# Fitting a nanobody to a charged helical surface of TonB

A surface rich in lysine, arginine and acidic residues is awkward to bind. Its charged groups are comfortable in water, and a binder that covers them must supply polar partners while finding enough nonpolar surface to pack against. This site on protein TonB from Sphingomonadaceae posed that problem, with charged and hydrophobic residues interspersed along a helix and a neighboring strand.

The target sequence was: MKTILKISAVFSIMALTASPSFADDWLSNVKRTIASKQTYPRTAQMRGEEGTVKVKVYVSTSGKVEKAELIGSSGSNTLDKEAIALVSRVGSLPAPPAGTNSVVLPLTWKLL

The starting nanobody was: EVQLVESGGGVVQPGGSLRLSCAASGFTSRYSIFEWVRQAPGKGPEWVSSIFVTGGATLYADSVKGRFTISRDNSKNTLYLQMNSLRPEDTALYYCARGDFLDPYDDEENFDYSSQGTLVTVSS

A model of the two together, with the target as the first chain:
């Protein structure tokens, strides 16, 4: 019997202004898309490793993930690798608003 | 099956540079990750750096960040580690490895390592 995996995906985005907009709707959809495929790496879970990885994701006009770049480490090599792998595995995000070609995503793993 | 052959080790003075190579053969998934791992005398294995096949994202251990550069030549299926500003503590047997992160539910260490390693000795 596989252990029940609890995943907390907490996204934190730093914005100069906290104004809701239709770009915030896109970002919410991006977060939902990524969270739907996010799992806790078994090795990190067993080692009690937690943290937030900041990843800059470059996207095409159709939403294809073109590149992922680590810009903030979680302190866990396993989680850092998983964050990049996760974005690549998702492969495609909702089509971004015109003029948007990248987004910074904080990807968080917490044990409950 | 992927086979990995590394080369480029040697003896160098502190502050010097070396470039390691790792030729990979066999099938390579677009979700593969390639790594350098080192083992100093009397110590356990230490992860050094990783590069993803798709997108080319790179990761480094804090002990080598800013001094080492991992890269890959897709046309030659060759992995490189450029090592600059070498220190005595970088002395180790260096291995290249390939892993597969396609299924995070079974992410237990599914890495294939090169069998021999290439020795880097940093001493004056």

Every structure and effect described here came from computational prediction, and none was measured. Residues are numbered sequentially along each chain, without an antibody numbering scheme.

In the starting model, binder E35 formed a salt bridge with K81 on the target helix, and binder W47, F52, L59 and F101 packed around the same lysine. Binder A57 lay against target I84, while P104 and Y105 of the long CDR3 loop met target R89 and T39, respectively. Each variant was built from, and compared with, the best design up to that point, called the parent sequence.

## The binder's sheet face and the acidic stretch of CDR3

In simulations of the complex, the variant with L to G at position 59 bound far less favorably than the parent sequence. The leucine, on the strand after CDR2, had packed against target L70, D80 and K81. Glycine offered no side chain to fill that space and may also have loosened the strand, although the variant could not be placed reliably.

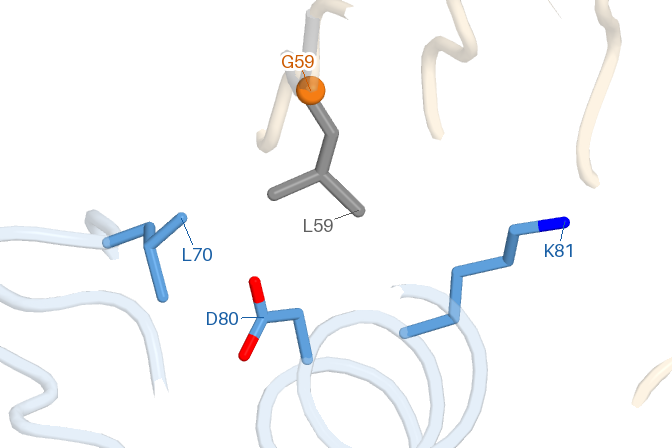
L to G at position 59, laid onto the parent's pose, with the old side chain gray, the new residue orange and target L70, D80 and K81 blue. Only one of the repeated predictions is pictured each time, with dashes for its possible hydrogen bonds; a bond that most other predictions lack is treated as absent in the text.

After D to E at position 107, the predicted affinity was about the same. The CDR3 aspartate had only grazed target P41, R42, T43 and T78, and glutamate grazed P41 alone. Lengthening so peripheral an acid apparently mattered little, and the parent was kept.

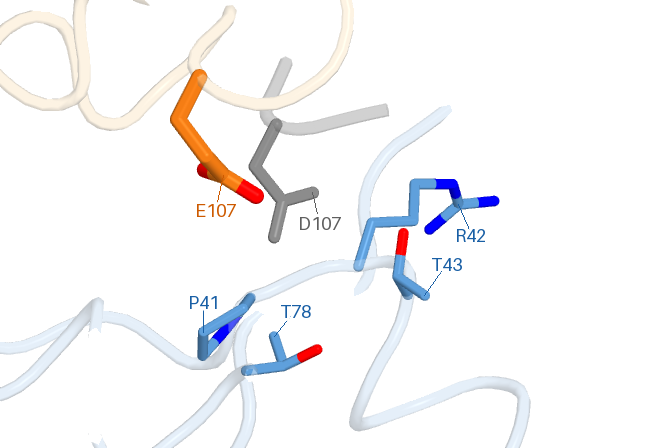
D to E at position 107, with target P41, R42, T43 and T78.

Engineered together into the parent sequence, Y to F at position 105 and D to E at position 107 roughly preserved modelled binding. Residue 105 exchanged its packing on target T39 for a glancing contact with R42, residue 107 again skimmed target P41, and binder A57 lost its packing on target I84. The tyrosine hydroxyl seemed dispensable, but the pair was not adopted.

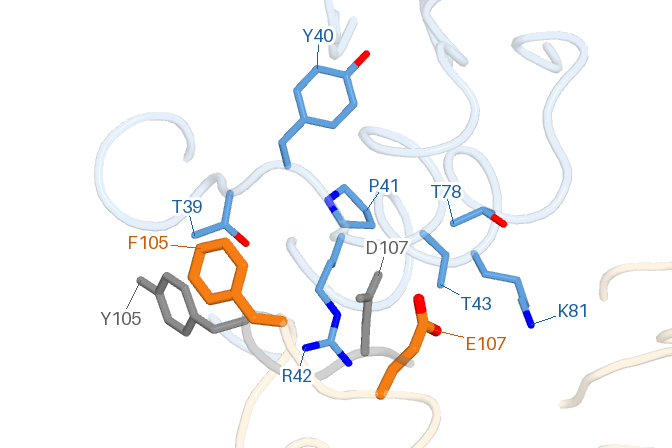
Y to F at position 105 and D to E at position 107, with target T39 through T43, T78 and K81.

The variant with F to W at position 52 and E to Y at position 109 bound far less favorably in simulations. Binder F52 had rested on target K81, I84 and A85, whereas binder E109 had no persistent partner. The larger ring may have fitted poorly in this background, but no dependable pose emerged and the two substitutions could not be separated.

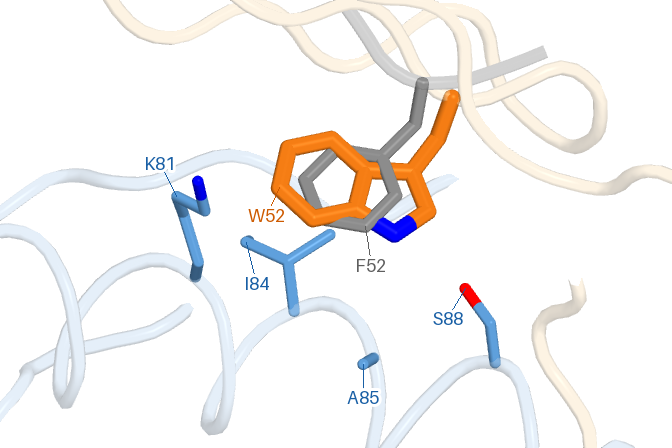
F to W at position 52, with target K81, I84, A85 and S88.

After E to M at position 35 and E to D at position 108, the computed affinity was lower. Methionine could not replace the salt bridge from binder E35 to target K81, while binder E108 had merely brushed target R42 and T43. Loss of the charge pair was the likelier cause, though it was not tested alone and the variant's placement was uncertain.

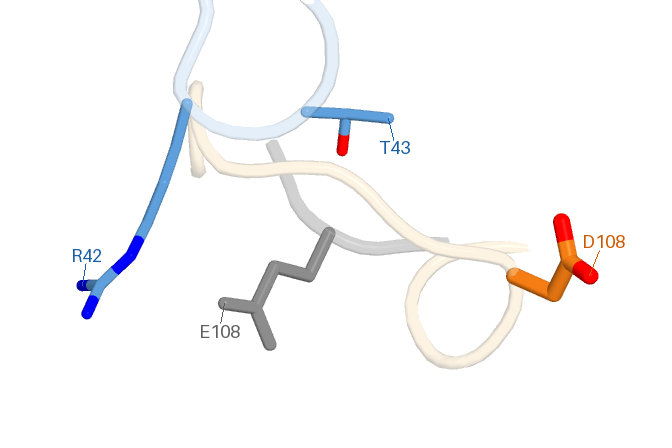
E to D at position 108, laid onto the parent's pose, with target R42 and T43.

Introducing L to V at position 59 and E to N at position 109 loosened predicted binding. Binder E109 had made no lasting contact, so suspicion fell on valine, which was shorter than the leucine that had reached target L70, D80 and K81. No trustworthy pose was available to check this.

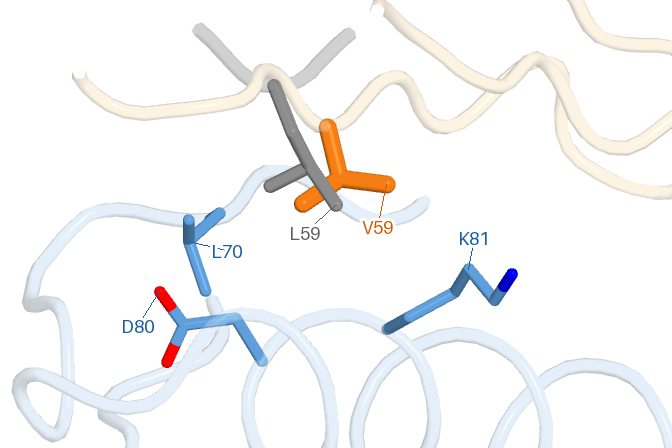
L to V at position 59, with target L70, D80 and K81.

In the modelled complex, the variant with I to Y at position 33 bound less favorably. The isoleucine, at the end of CDR1, had just reached target K81. A bulky ring may have crowded the residues around that lysine, but the variant's geometry remained unresolved. The starting nanobody was still the parent.

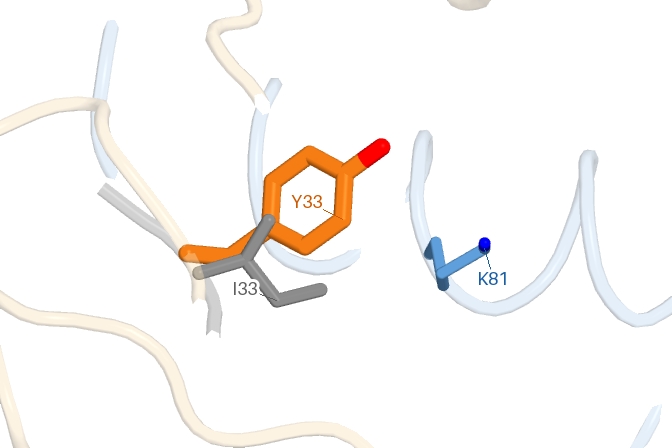
I to Y at position 33, with target K81.

## CDR3 and the target helix

After D to E at position 103, the predicted affinity was much higher, and this variant became the parent sequence. The aspartate had lacked a steady partner, whereas the backbone of E103 hydrogen-bonded to target R89. Binder Y105 now packed on target K81 and E82 and bonded to E82 through its own backbone, although binder A57 lost its packing on target I84. One extra methylene thus appeared to act indirectly, by changing how the loop lay along the helix.

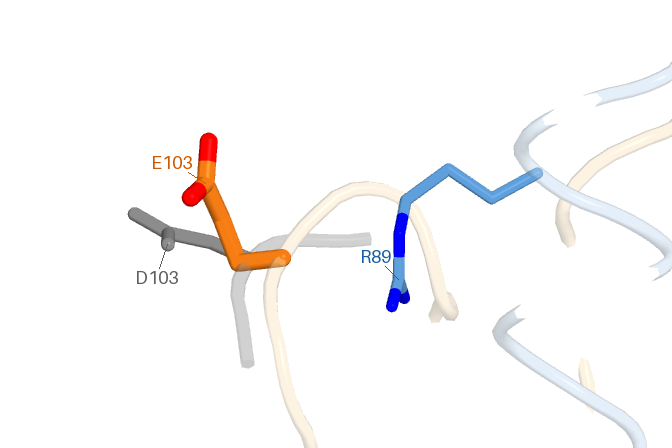
D to E at position 103, with target R89.

Engineered into this parent, F to W at position 52 and Y to M at position 105 left computed binding about the same. Tryptophan kept the contacts with target I84 and A85 and added K81, while methionine kept the tyrosine's interactions and added target A85. Hydrogen bonds also appeared from the binder's L102 backbone to target R89, and from binder D106 to the backbone of target R42 and T43. These additions brought no net gain and the pair was set aside, but tryptophan at 52 was evidently tolerable in this context.

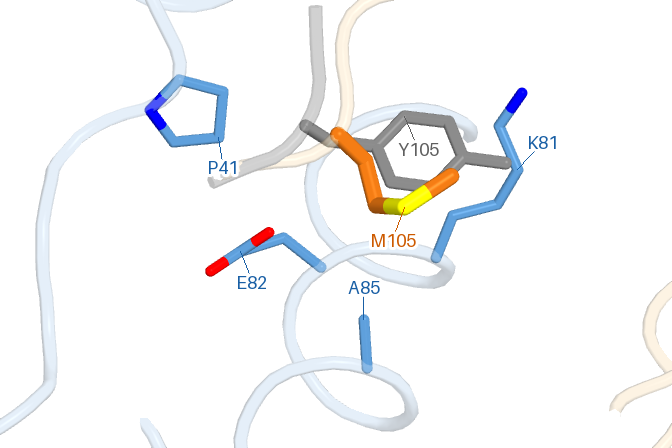
Y to M at position 105, with target P41, K81, E82 and A85.

In simulations, the variant with S to Y at position 50 bound far less favorably. The small serine, on the binder strand leading into CDR2, had lightly touched target K81. There was probably no room for a tyrosine so close to the lysine, although the prediction gave no reliable arrangement to inspect.

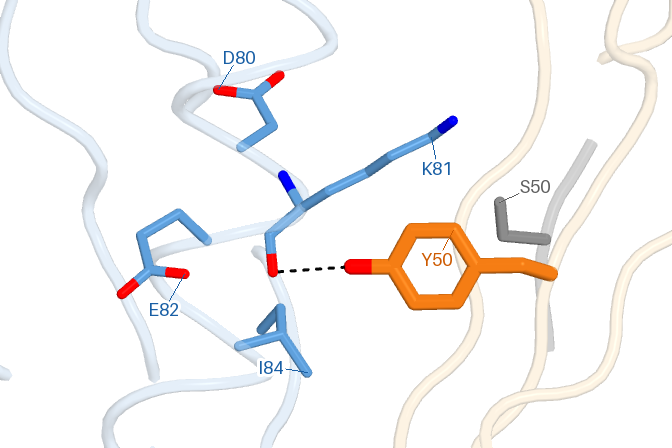
S to Y at position 50, with target D80, K81, E82 and I84.

After E to M at position 103 and D to E at position 106, the expected affinity was much lower. Residue 103 lost its backbone hydrogen bond to target R89, and residue 106 lost its faint contact with target R42 and T43. Binder F101 also ceased to pack on target S88 and R89. This suggested a wider displacement of CDR3, for which either substitution could have been responsible.

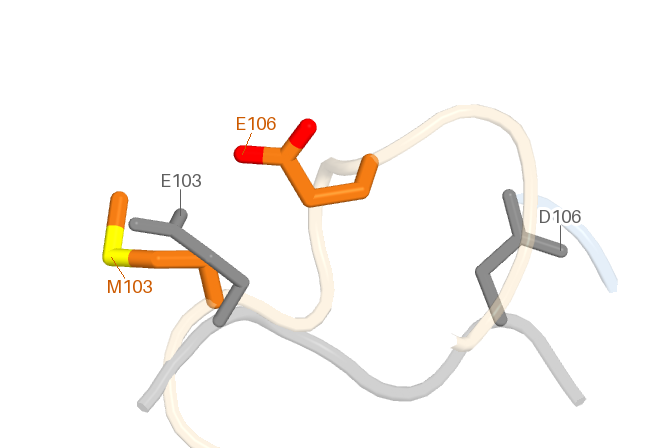
E to M at position 103 and D to E at position 106, with the parent laid onto the variant's pose.

## CDR2, its neighboring loops and the target strand

Together, A to T at position 57 and Y to F at position 105 tightened predicted binding, and both were carried forward. Alanine had scarcely reached target A68 and I84, but threonine hydrogen-bonded to the A68 backbone and packed on I84, linking strand and helix. Phenylalanine retained the tyrosine's interactions with target K81 and E82 and added A85. Elsewhere, the binder's L102 backbone gained a bond to target R89, and binder L59 lost its packing on target D80. Either substitution, or both, could have supplied the gain.

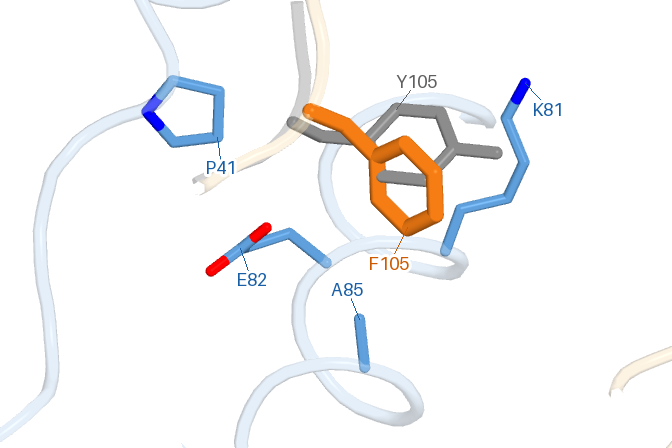
Y to F at position 105, with target P41, K81, E82 and A85.

The variant with T to A at position 57 and P to D at position 104 was computed to bind far less favorably. Alanine gave up the threonine's hydrogen bond and packing. Unlike the loosely touching proline, aspartate packed on target P41 and bonded to the R42 backbone, but it also brought a negative charge close to target E82. The backbone bonds from binder L102 and E103 to target R89, and from binder F105 to target E82, disappeared. Repulsion, lost loop rigidity and removal of the threonine may all have contributed.

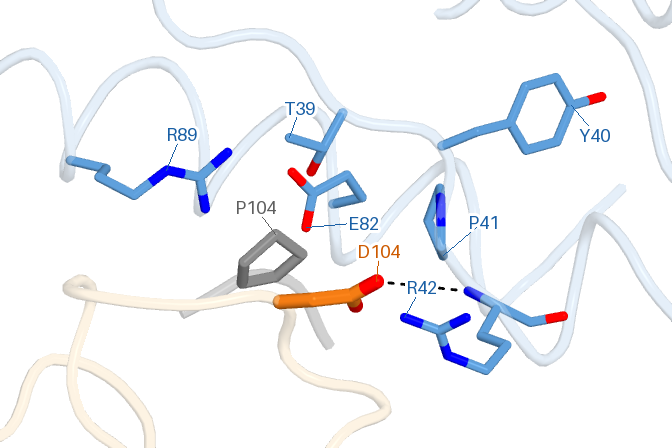
P to D at position 104, with target T39 through R42, E82 and R89.

After T to W at position 57 and D to Y at position 106, the modelled affinity was much lower. Binder T57 had fitted against target A68 and I84, and binder D106 against target T43. Large aromatic groups may have overfilled either site, but the variant had no convincing pose.

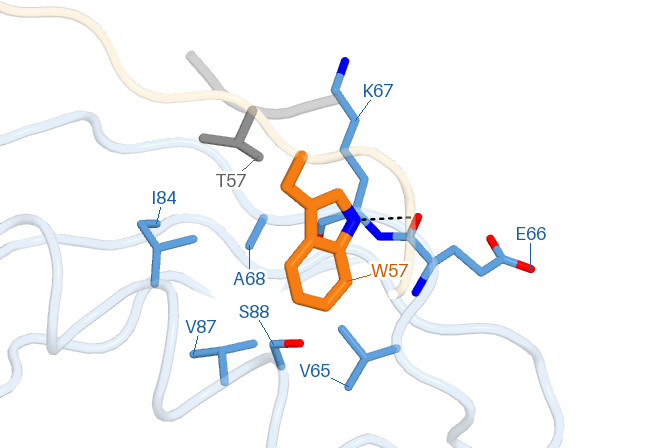
T to W at position 57, with target V65 through A68, I84, V87 and S88.

Introduced alone, L to V at position 59 loosened predicted binding. Leucine had packed on target L70 and K81, while valine kept only a marginal contact with L70. Taken with the earlier glycine and valine variants, this suggested that the position needed leucine's nonpolar reach.

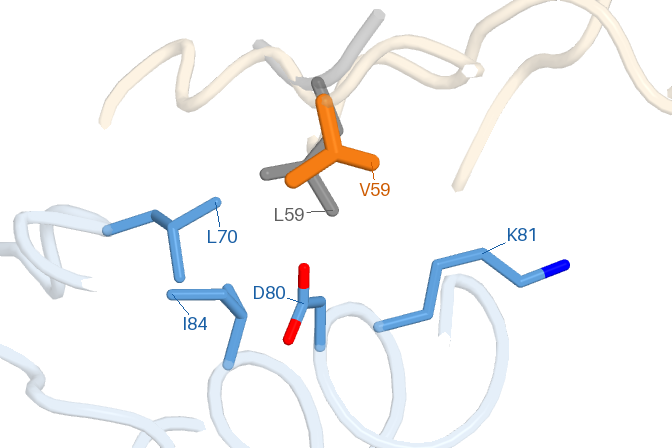
L to V at position 59, with target L70, D80, K81 and I84.

In simulations, the variant with R to W at position 30 and Y to H at position 31 bound about as favorably as the parent sequence. Neither original CDR1 residue had engaged the target steadily. Tryptophan only brushed target S88 and histidine found no stable partner, consistent with positions outside the main interface. Neither was retained.

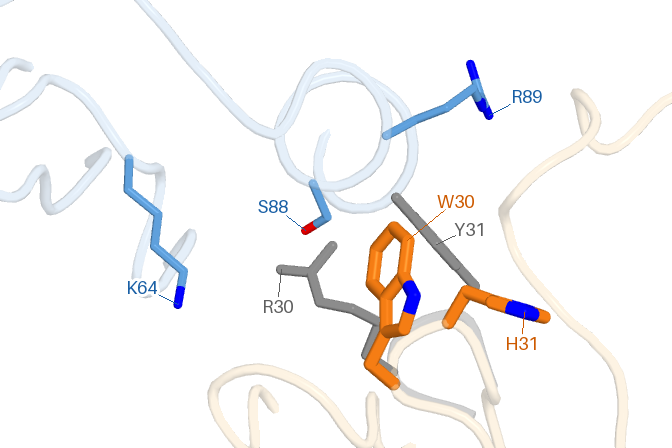
R to W at position 30 and Y to H at position 31, with target K64, S88 and R89.

After S to T at position 32 and G to W at position 55, the computed affinity was higher, and the variant became the parent. Residue 32 made no steady contact in either form. Glycine at the CDR2 tip had skimmed target E66 and K67, whereas tryptophan packed across V65, E66, K67, A68, V87 and S88 and hydrogen-bonded to the E66 backbone. The broad indole plausibly outweighed the loss of the backbone bonds from binder L102 and E103 to target R89, although a contribution from binder T32 could not be excluded.

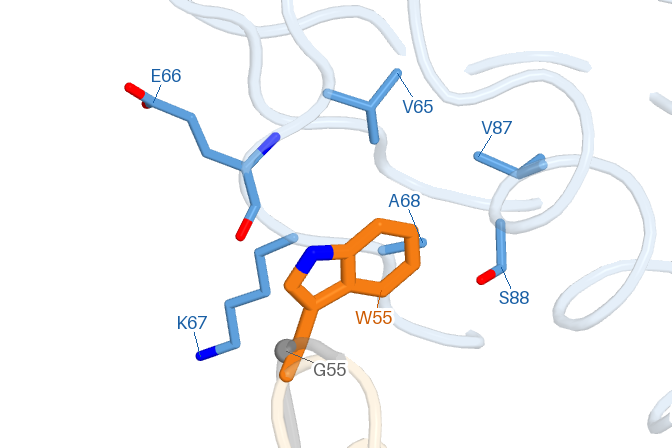
G to W at position 55, with target V65 through A68, V87 and S88.

Engineered into that parent, F to N at position 52 and D to L at position 107 greatly loosened predicted binding. The phenyl ring had covered target K81, I84 and A85, while binder D107 had hardly touched target T43. A small polar amide was probably a poor replacement on that largely nonpolar patch, but the paired substitutions and an uncertain pose left this an inference.

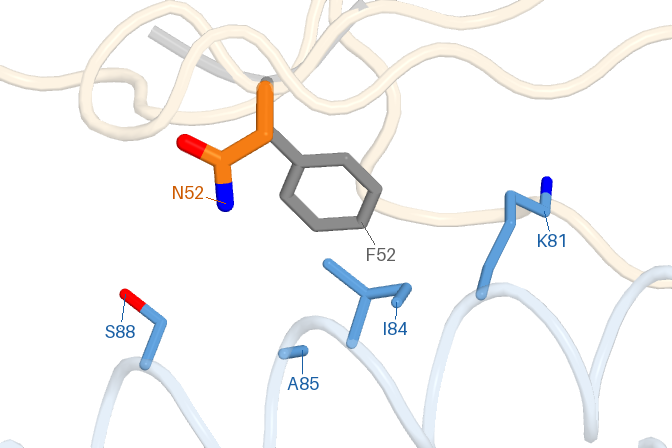
F to N at position 52, laid onto the parent's pose, with target K81, I84, A85 and S88.

## The assembled interface

The best design carried S to T at position 32, G to W at 55, A to T at 57, D to E at 103 and Y to F at 105. It was predicted to bind far more favorably than the start, with a confidently modelled interface.

Its sequence was: EVQLVESGGGVVQPGGSLRLSCAASGFTSRYTIFEWVRQAPGKGPEWVSSIFVTWGTTLYADSVKGRFTISRDNSKNTLYLQMNSLRPEDTALYYCARGDFLEPFDDEENFDYSSQGTLVTVSS

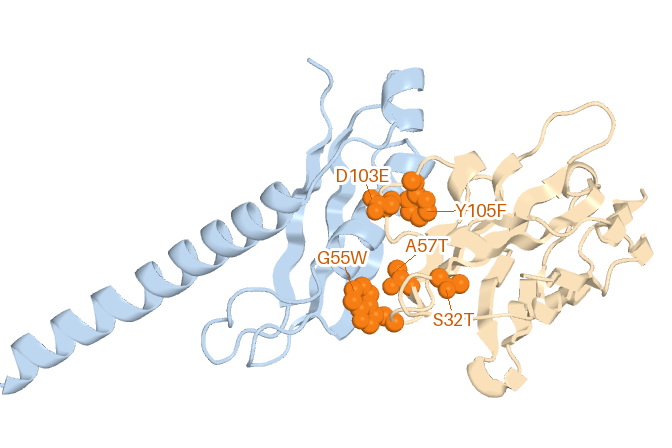
The final complex, with the target pale blue, the binder pale orange and side chains that differ from the start as orange spheres.

The predictions favored a binder that met both parts of target K81, with an acid at position 35 for its charge and nonpolar side chains for its aliphatic stem. An aromatic ring at binder position 52, leucine at 59 and phenylalanine at 105 supplied that packing, with tyrosine or methionine also accommodated at 105. Binder W47 and F101 extended the cover along the helix.

Toward the target strand, the favored designs combined packing with hydrogen bonds to the target backbone, through tryptophan at binder position 55 and threonine at 57. In CDR3 they had glutamate at 103, apparently for its influence on the loop, and kept P104 and D106. The substitutions at 30 and 31, and glutamate at 107, made little difference.

The predictions disfavored tyrosine at binder positions 33 and 50, beside target K81, and shorter side chains at 59. Less directly, the paired substitutions argued against removing the acid at 35 or the ring at 52, placing a large aromatic group at 57, or putting a negative charge at 104, next to target E82.